The starting design is a 64-residue helical minibinder directed at a Roadblock/LAMTOR2 domain-containing protein from Nitrosotalea.

Target sequence: MNLEKICDEIMKSDGEITLVAVSYRADYSFKEREGIKSLQTKEEIEKSLADASLRWVTRRSHRTLGEPLYAMAKYEKAKRITAPLGRYGIILCAVLPNSDAEKIATKIIKLAKKYSDS

Starting binder sequence: GFEDLSKEDQAEVERYVRRIAEMILNHDPEPEIFALWNELVSKFPSVGAVALRWMVMQAVDALS

Backbone model:
Amino acid sequence: MNLEKICDEIMKSDGEITLVAVSYRADYSFKEREGIKSLQTKEEIEKSLADASLRWVTRRSHRTLGEPLYAMAKYEKAKRITAPLGRYGIILCAVLPNSDAEKIATKIIKLAKKYSDS
Amino acid sequence: GFEDLSKEDQAEVERYVRRIAEMILNHDPEPEIFALWNELVSKFPSVGAVALRWMVMQAVDALS
């Protein structure tokens, strides 16, 4: 799986995305939008990805509401979107604070479906 | 990375990973799981959080 290419495609899908981070198994990649001041170090981005992946495992264990589709956290300076990437991966995006996170999450989920984890 | 750790440290990482996986499968409170997870990540920064998370995920699958 080409994680750099996935980051590029997700970043291109919506101009309000400021950070794309993806993990698959033990690997990860991220891309920051050019011309926007970074809010996180590389180490902080890796930890955020790993944390989001761990939370996703717990959400999947609660089947009462069906399968989880995406998660969103709203901050003063950004919104964070978490979505699955195949069986063993996670997508974590930061978007501008006034973005329509559900619309962007829908685009991310559609893009992620193109990738097989067989 | 993990392969560069001493055998003693590798065993300690594996003990953390197993315990975290057990807590997840037991539906323990998320704050307790993350307290142990944060301890693991901070103690072994040379492994990296994404790699450690992959190890936890594999342990969850193995214990399921």

The binder lies along a target helix. From its second helix, Phe34 and Trp37 meet target Leu54 and its neighbours, while Asn38 and Val41 reach target Lys47. From its third, Val50 rests against target Ala26, Tyr28 and Glu46, Arg53 hydrogen bonds to target Ser23 and Ser53, and Trp54 and Met57 touch target Tyr88. Ile24, on its first helix, meets target Val57. All structures and outcomes here are computed predictions, untested by experiment.

The first candidate changes Ala49 to Ser in the binder's third helix and is predicted to be neutral. Serine keeps the backbone hydrogen bond to target Glu46 and trades packing on that residue for a bond to its backbone. The exchange brings no evident advantage, and alanine stays.

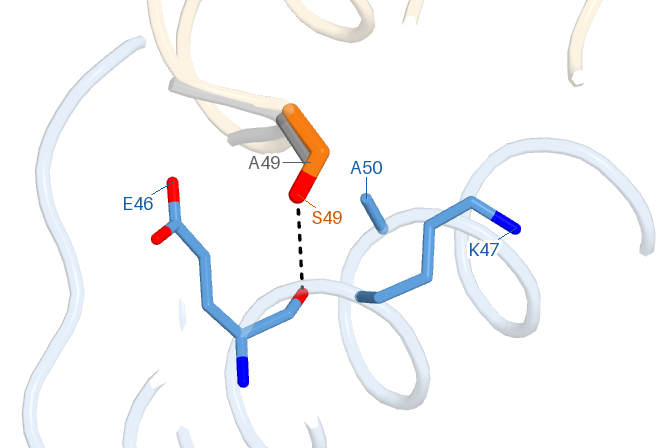
Ala49 to Ser beside target Glu46 and Lys47, with the old side chain gray, the new one orange and target residues blue. Dashes in these pictures mark polar contacts in a single prediction; the text goes by what most predictions agree on, which may be fewer bonds.

Glu30 to Lys with Ala51 to Val is also predicted to be neutral. Binder position 30, in the second helix, stops packing on target Arg55 and brings a positive charge near target Arg59, while position 51 only grazes target Ala26 either way. Both appear peripheral, and neither replacement is kept.

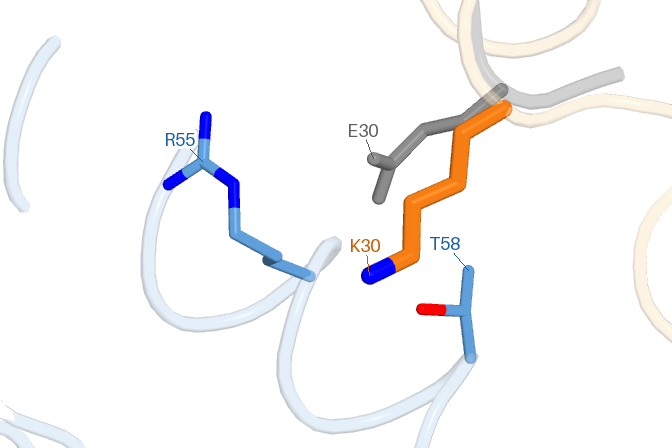
Glu30 to Lys near target Arg55 and Thr58.

Together, His27 to Gly and Val50 to Ile are predicted to be beneficial. In the binder loop, histidine hardly reaches target Ser61, whereas with glycine the backbones of binder residues 27 and 24 both hydrogen bond to target His62. Isoleucine loses valine's backbone bond to target Glu46 but extends the packing to target Leu49 and Ala50. A better seated loop, a fuller pocket or both may be responsible. This becomes the best design so far.

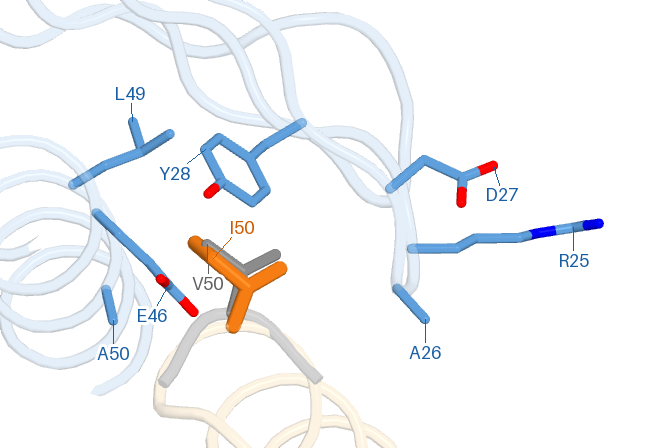
Val50 to Ile among target Ala26, Tyr28, Glu46, Leu49 and Ala50.

Ile50 to His is predicted to be deleterious. The polar ring keeps target Tyr28 and Leu49 but gives up Ala26, Glu46 and Ala50, suggesting a poor match to this largely nonpolar pocket. Binder Trp37 also leaves target Ala50, and binder Arg53 loses its bonds to both target serines. Isoleucine stays.

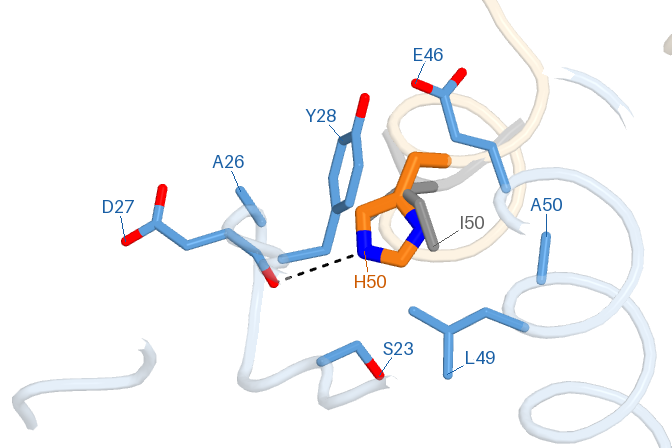
Ile50 to His with target Ala26, Tyr28 and Leu49.

For Asn38 to Ser with Ile50 to Phe, the predicted effect is strongly deleterious. The shorter serine loses the hydrogen bond to target Lys47. Phenylalanine lies toward target Ser23 and Asp27, away from Glu46 and Ala50, and binder Trp37 and Val41 lose some packing on the target helix. The ring may be too bulky, though either replacement could carry the cost. Both are discarded.

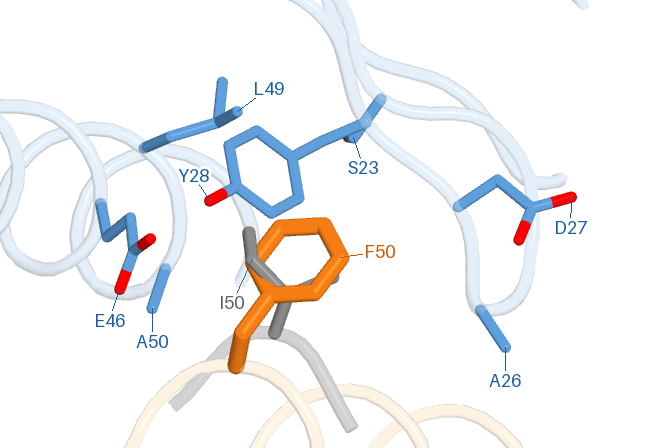
Ile50 to Phe with target Ser23, Asp27 and Tyr28.

Ile50 to Leu comes out roughly neutral in the prediction and is not adopted. Leucine misses target Ala26 but holds Tyr28, Glu46, Leu49 and Ala50. Binder Trp37 and Arg53 lose the same contacts as with histidine, so histidine's penalty more likely comes from its fit in the pocket itself.

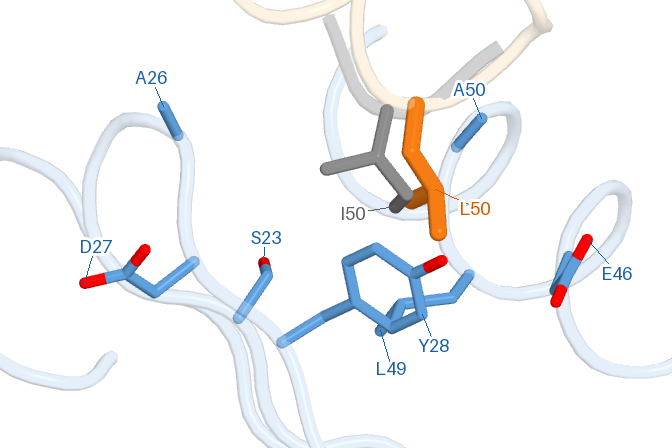
Ile50 to Leu among target Tyr28, Glu46, Leu49 and Ala50.

The candidate carrying Gly27 to Tyr and Ile50 to Tyr is predicted to be strongly deleterious. Binder Tyr27 touches target His62 and bonds to the backbone of target Ser61, but glycine's backbone bond is gone. Binder Tyr50 bonds to the backbone of target Asp27 while abandoning Glu46, Leu49 and Ala50 on the target helix. This resembles the shift with phenylalanine, although the two replacements cannot be separated. Neither is retained.

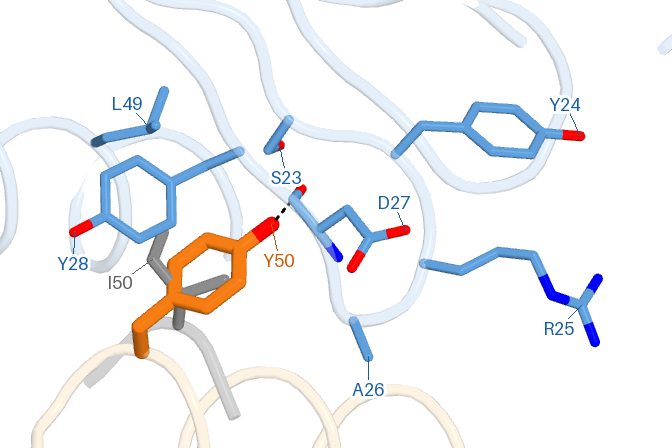
Ile50 to Tyr near target Ser23, Ala26, Asp27 and Tyr28.

Val41 to Leu is predicted to be neutral. Either side chain rests on target Lys47, so the extra carbon finds no new partner, and valine remains.

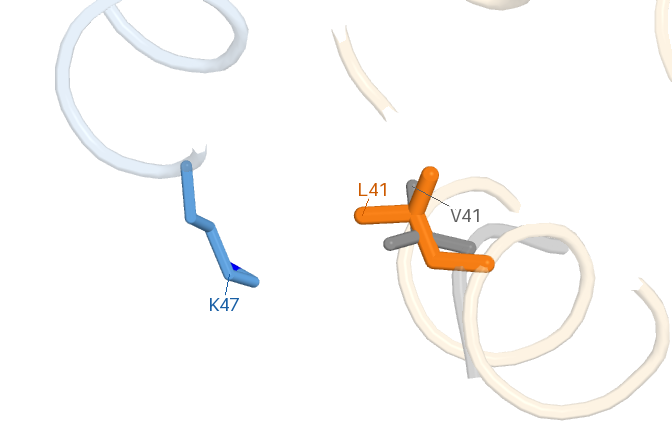
Val41 to Leu beside target Lys47.

Combining Trp37 to Tyr with Met57 to Phe is predicted to be highly deleterious. Tyrosine keeps target Leu54 but loses the indole's packing on target Ala50 and its hydrogen bond to target Asp51. Phenylalanine keeps target Val57 but no longer spans to target Tyr88 as flexible methionine does. Either loss could matter, and both original residues stay.

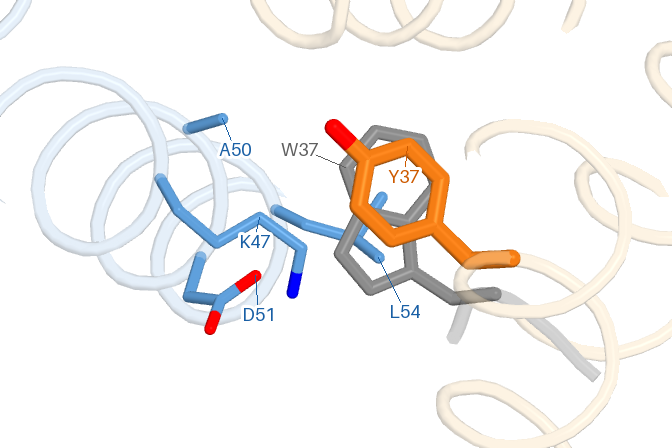
Trp37 to Tyr with target Ala50, Asp51 and Leu54.

With Asn38 to Asp and Ile50 to Arg, the prediction is again strongly deleterious. Aspartate forms a salt bridge with target Lys47 but sits near the like charge of target Asp51. Arginine retains only target Tyr28 from the pocket. The salt bridge apparently cannot offset the lost packing or the repulsion, and the pair is dropped.

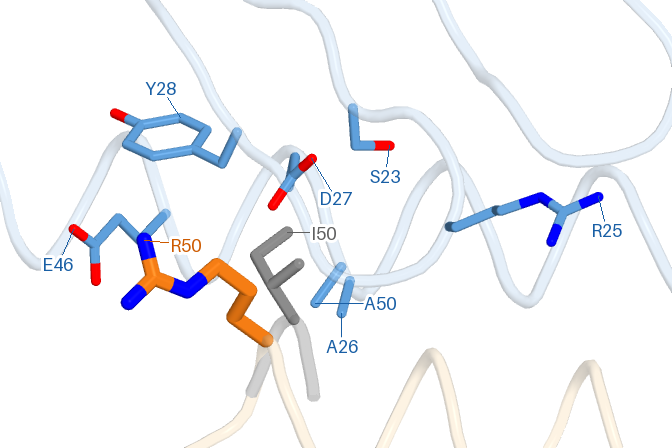
Ile50 to Arg near target Ala26, Tyr28 and Glu46.

Ile24 to His, in the binder's first helix, is predicted to be deleterious. Histidine still meets target Leu54 and Val57 and adds a hydrogen bond to target Thr58. However, the backbone bond to target His62 disappears, and binder Met57 leaves target Val57. An aliphatic side chain probably seats better on this hydrophobic patch, and isoleucine is kept.

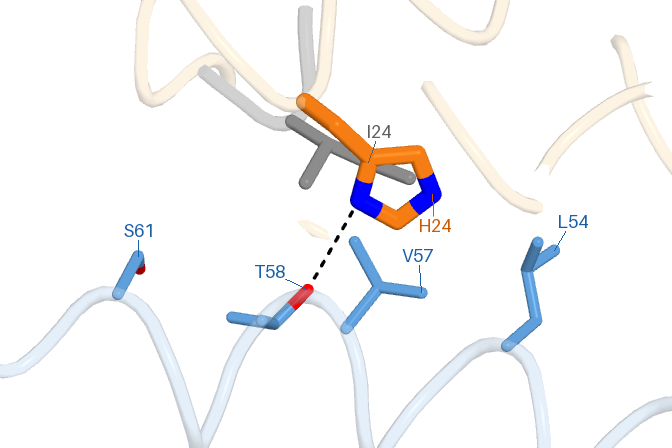
Ile24 to His beside target Leu54, Val57 and Thr58.

Leu25 to Gln, Ala49 to Val and Trp54 to Tyr are jointly predicted to be neutral. Binder position 25 stays at the fringe, by target Ser61 and His62. Valine exchanges the backbone bond to target Glu46 for packing on target Glu46 and Ala50, although binder Ile50 loses the latter. Tyrosine covers target Arg25, Ala26 and Tyr88 as tryptophan does. None is carried forward.

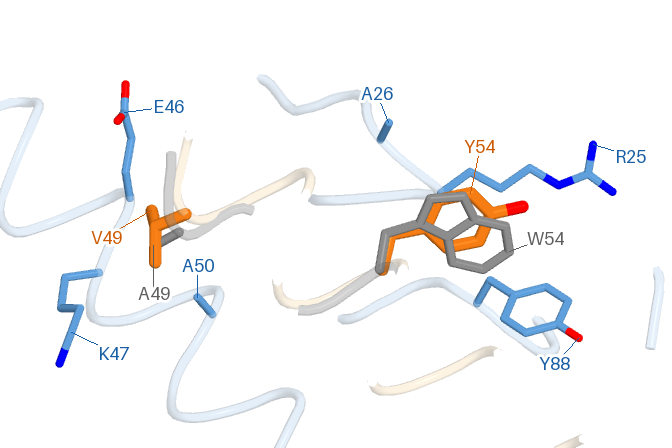
Trp54 to Tyr and Ala49 to Val with target Arg25, Glu46, Lys47 and Tyr88.

Changing Phe34 to Leu is predicted to be deleterious. The ring stretches across target Asp51, Leu54 and Arg55, whereas leucine reaches only the arginine. Hydrophobicity alone seems insufficient without the broad aromatic face, and phenylalanine stays.

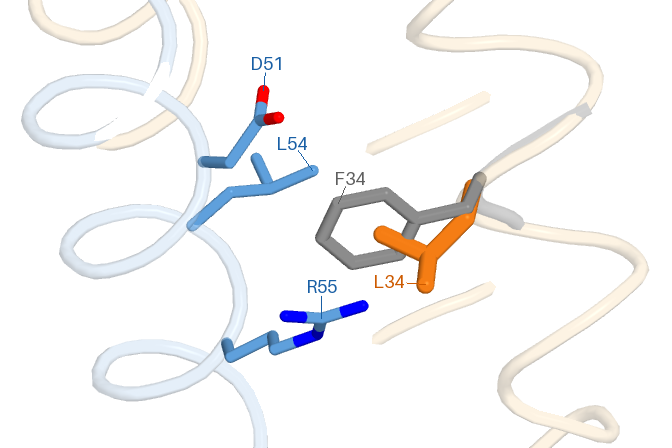
Phe34 to Leu with target Asp51, Leu54 and Arg55.

Ala49 to Pro, Trp54 to Phe and Val56 to Ile, all in the binder's third helix, are jointly predicted to be beneficial. Proline, which has no amide hydrogen, loses the backbone bond to target Glu46 but packs against it and target Lys47, and may stiffen the local backbone. Phenylalanine keeps tryptophan's partners, isoleucine stays on target Leu54, and binder Arg53 gains a bond to the backbone of target Tyr88. These modest changes do not single out a cause. All three replacements enter the best design so far.

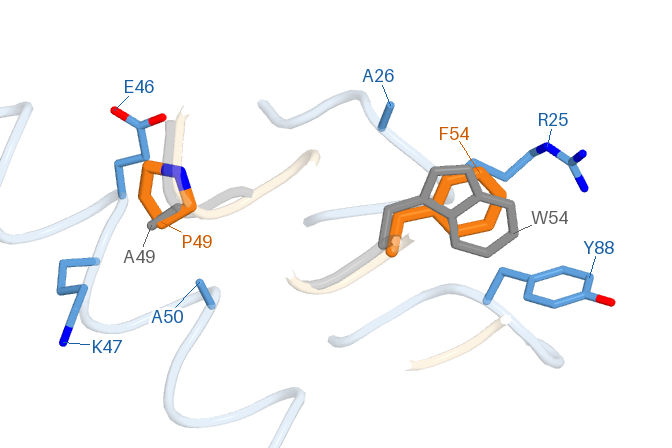
Trp54 to Phe and Ala49 to Pro with target Arg25, Glu46, Lys47 and Tyr88.

Phe54 to Tyr has a neutral predicted effect. Both rings lie against target Arg25, Ala26 and Tyr88, and the hydroxyl adds no hydrogen bond to the target. Phenylalanine remains.

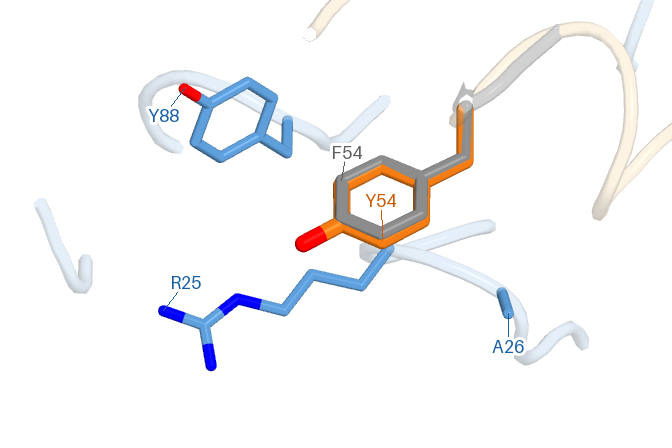
Phe54 to Tyr beside target Arg25, Ala26 and Tyr88.

The combination of Ala51 to Ile, Arg53 to Tyr and Asp61 to Ala is predicted to be deleterious. Binder position 51 still only brushes the target. Tyrosine lies on target Ser53, Leu54 and Val57 without arginine's hydrogen bonds, and alanine removes a salt bridge to target Arg87. Binder Ile24 also loses target Thr58 and His62, and binder Phe54 loses target Tyr88. Ring bulk or the missing charge pair could explain the result, and the set is discarded.

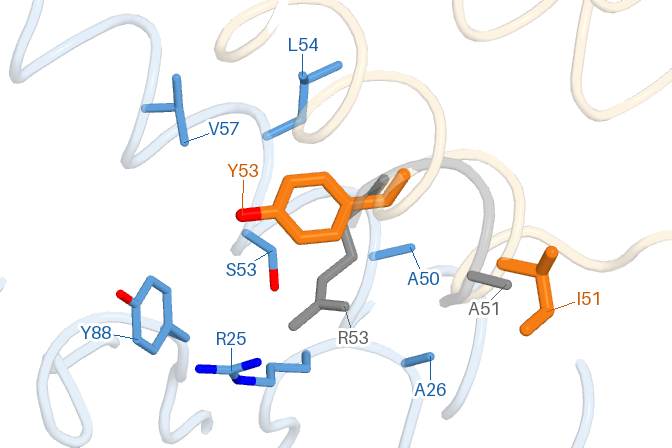
Arg53 to Tyr and Ala51 to Ile near target Ala26, Ser53, Leu54 and Val57.

Arg53 to Val, made alone, is predicted to be beneficial. Valine gives up all of arginine's hydrogen bonds to the target yet keeps the packing on target Ala50, Ser53 and Leu54. Binder Pro49 now reaches target Ala50 and binder Met57 reaches target Ser53, while binder Glu30 and Ile50 lose target Arg55 and Glu46, respectively. A compact nonpolar residue plausibly lets the helices settle together without the cost of burying a charge. This is now the best design so far.

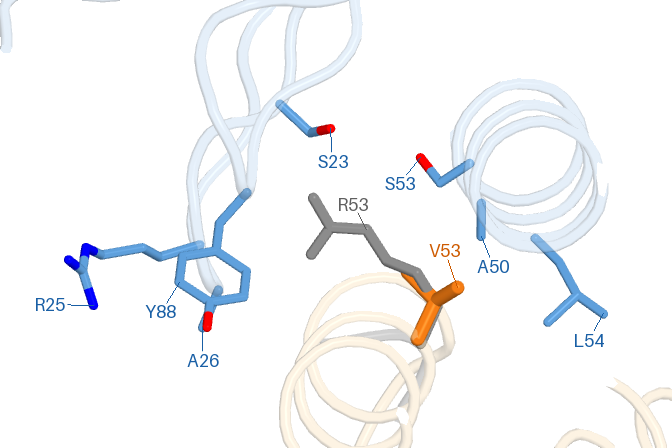
Arg53 to Val among target Ser23, Ala50, Ser53 and Leu54.

Leu25 to Ile with Gln58 to His is predicted to be neutral. Binder Ile25 gains a backbone bond to target His62, but histidine largely withdraws from target Tyr88, and binder Met57 loses target Ser53. Gains and losses may cancel, and neither replacement is kept.

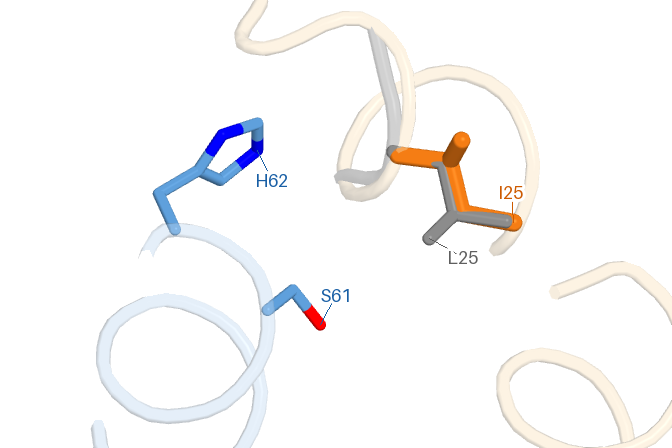
Leu25 to Ile beside target Ser61 and His62.

The best design overall carries His27 to Gly, Ala49 to Pro, Val50 to Ile, Arg53 to Val, Trp54 to Phe and Val56 to Ile. It is predicted to be far better than the start, with a confidently modelled interface.

Final binder sequence: GFEDLSKEDQAEVERYVRRIAEMILNGDPEPEIFALWNELVSKFPSVGPIALVFMIMQAVDALS

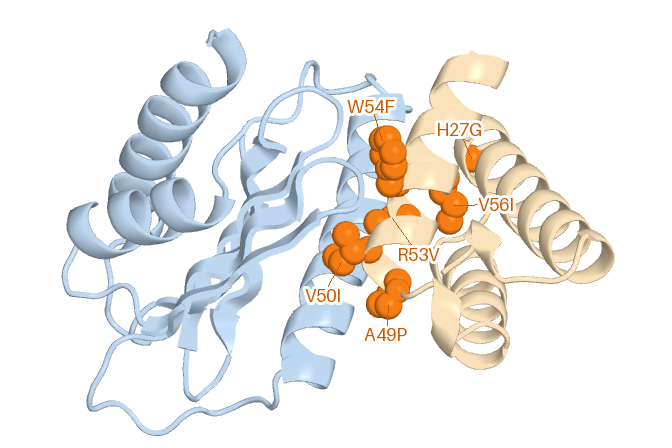
The whole final complex, with the target pale blue, the binder pale orange and side chains that differ from the start as orange spheres.

Against this target, the predictions favor close nonpolar packing along the helix bearing target Ala50, Leu54 and Val57. Single replacements support an aliphatic residue at binder position 24, a broad ring at 34, isoleucine or leucine at 50, and compact valine at 53. Evidence from combined replacements is less direct, but supports binder Gly27, Trp37, Pro49, Ile56 and Met57. Binder position 54 accepts different aromatic rings, and around the edge binder Asn38 and Asp61 supply polar partners for target Lys47 and Arg87.

The predictions disfavor histidine at binder positions 24 and 50 and leucine at 34, and every candidate with a large ring or arginine at 50 fares much worse, though always alongside another replacement. They give no support to sacrificing well-fitted packing for an extra hydrogen bond or salt bridge.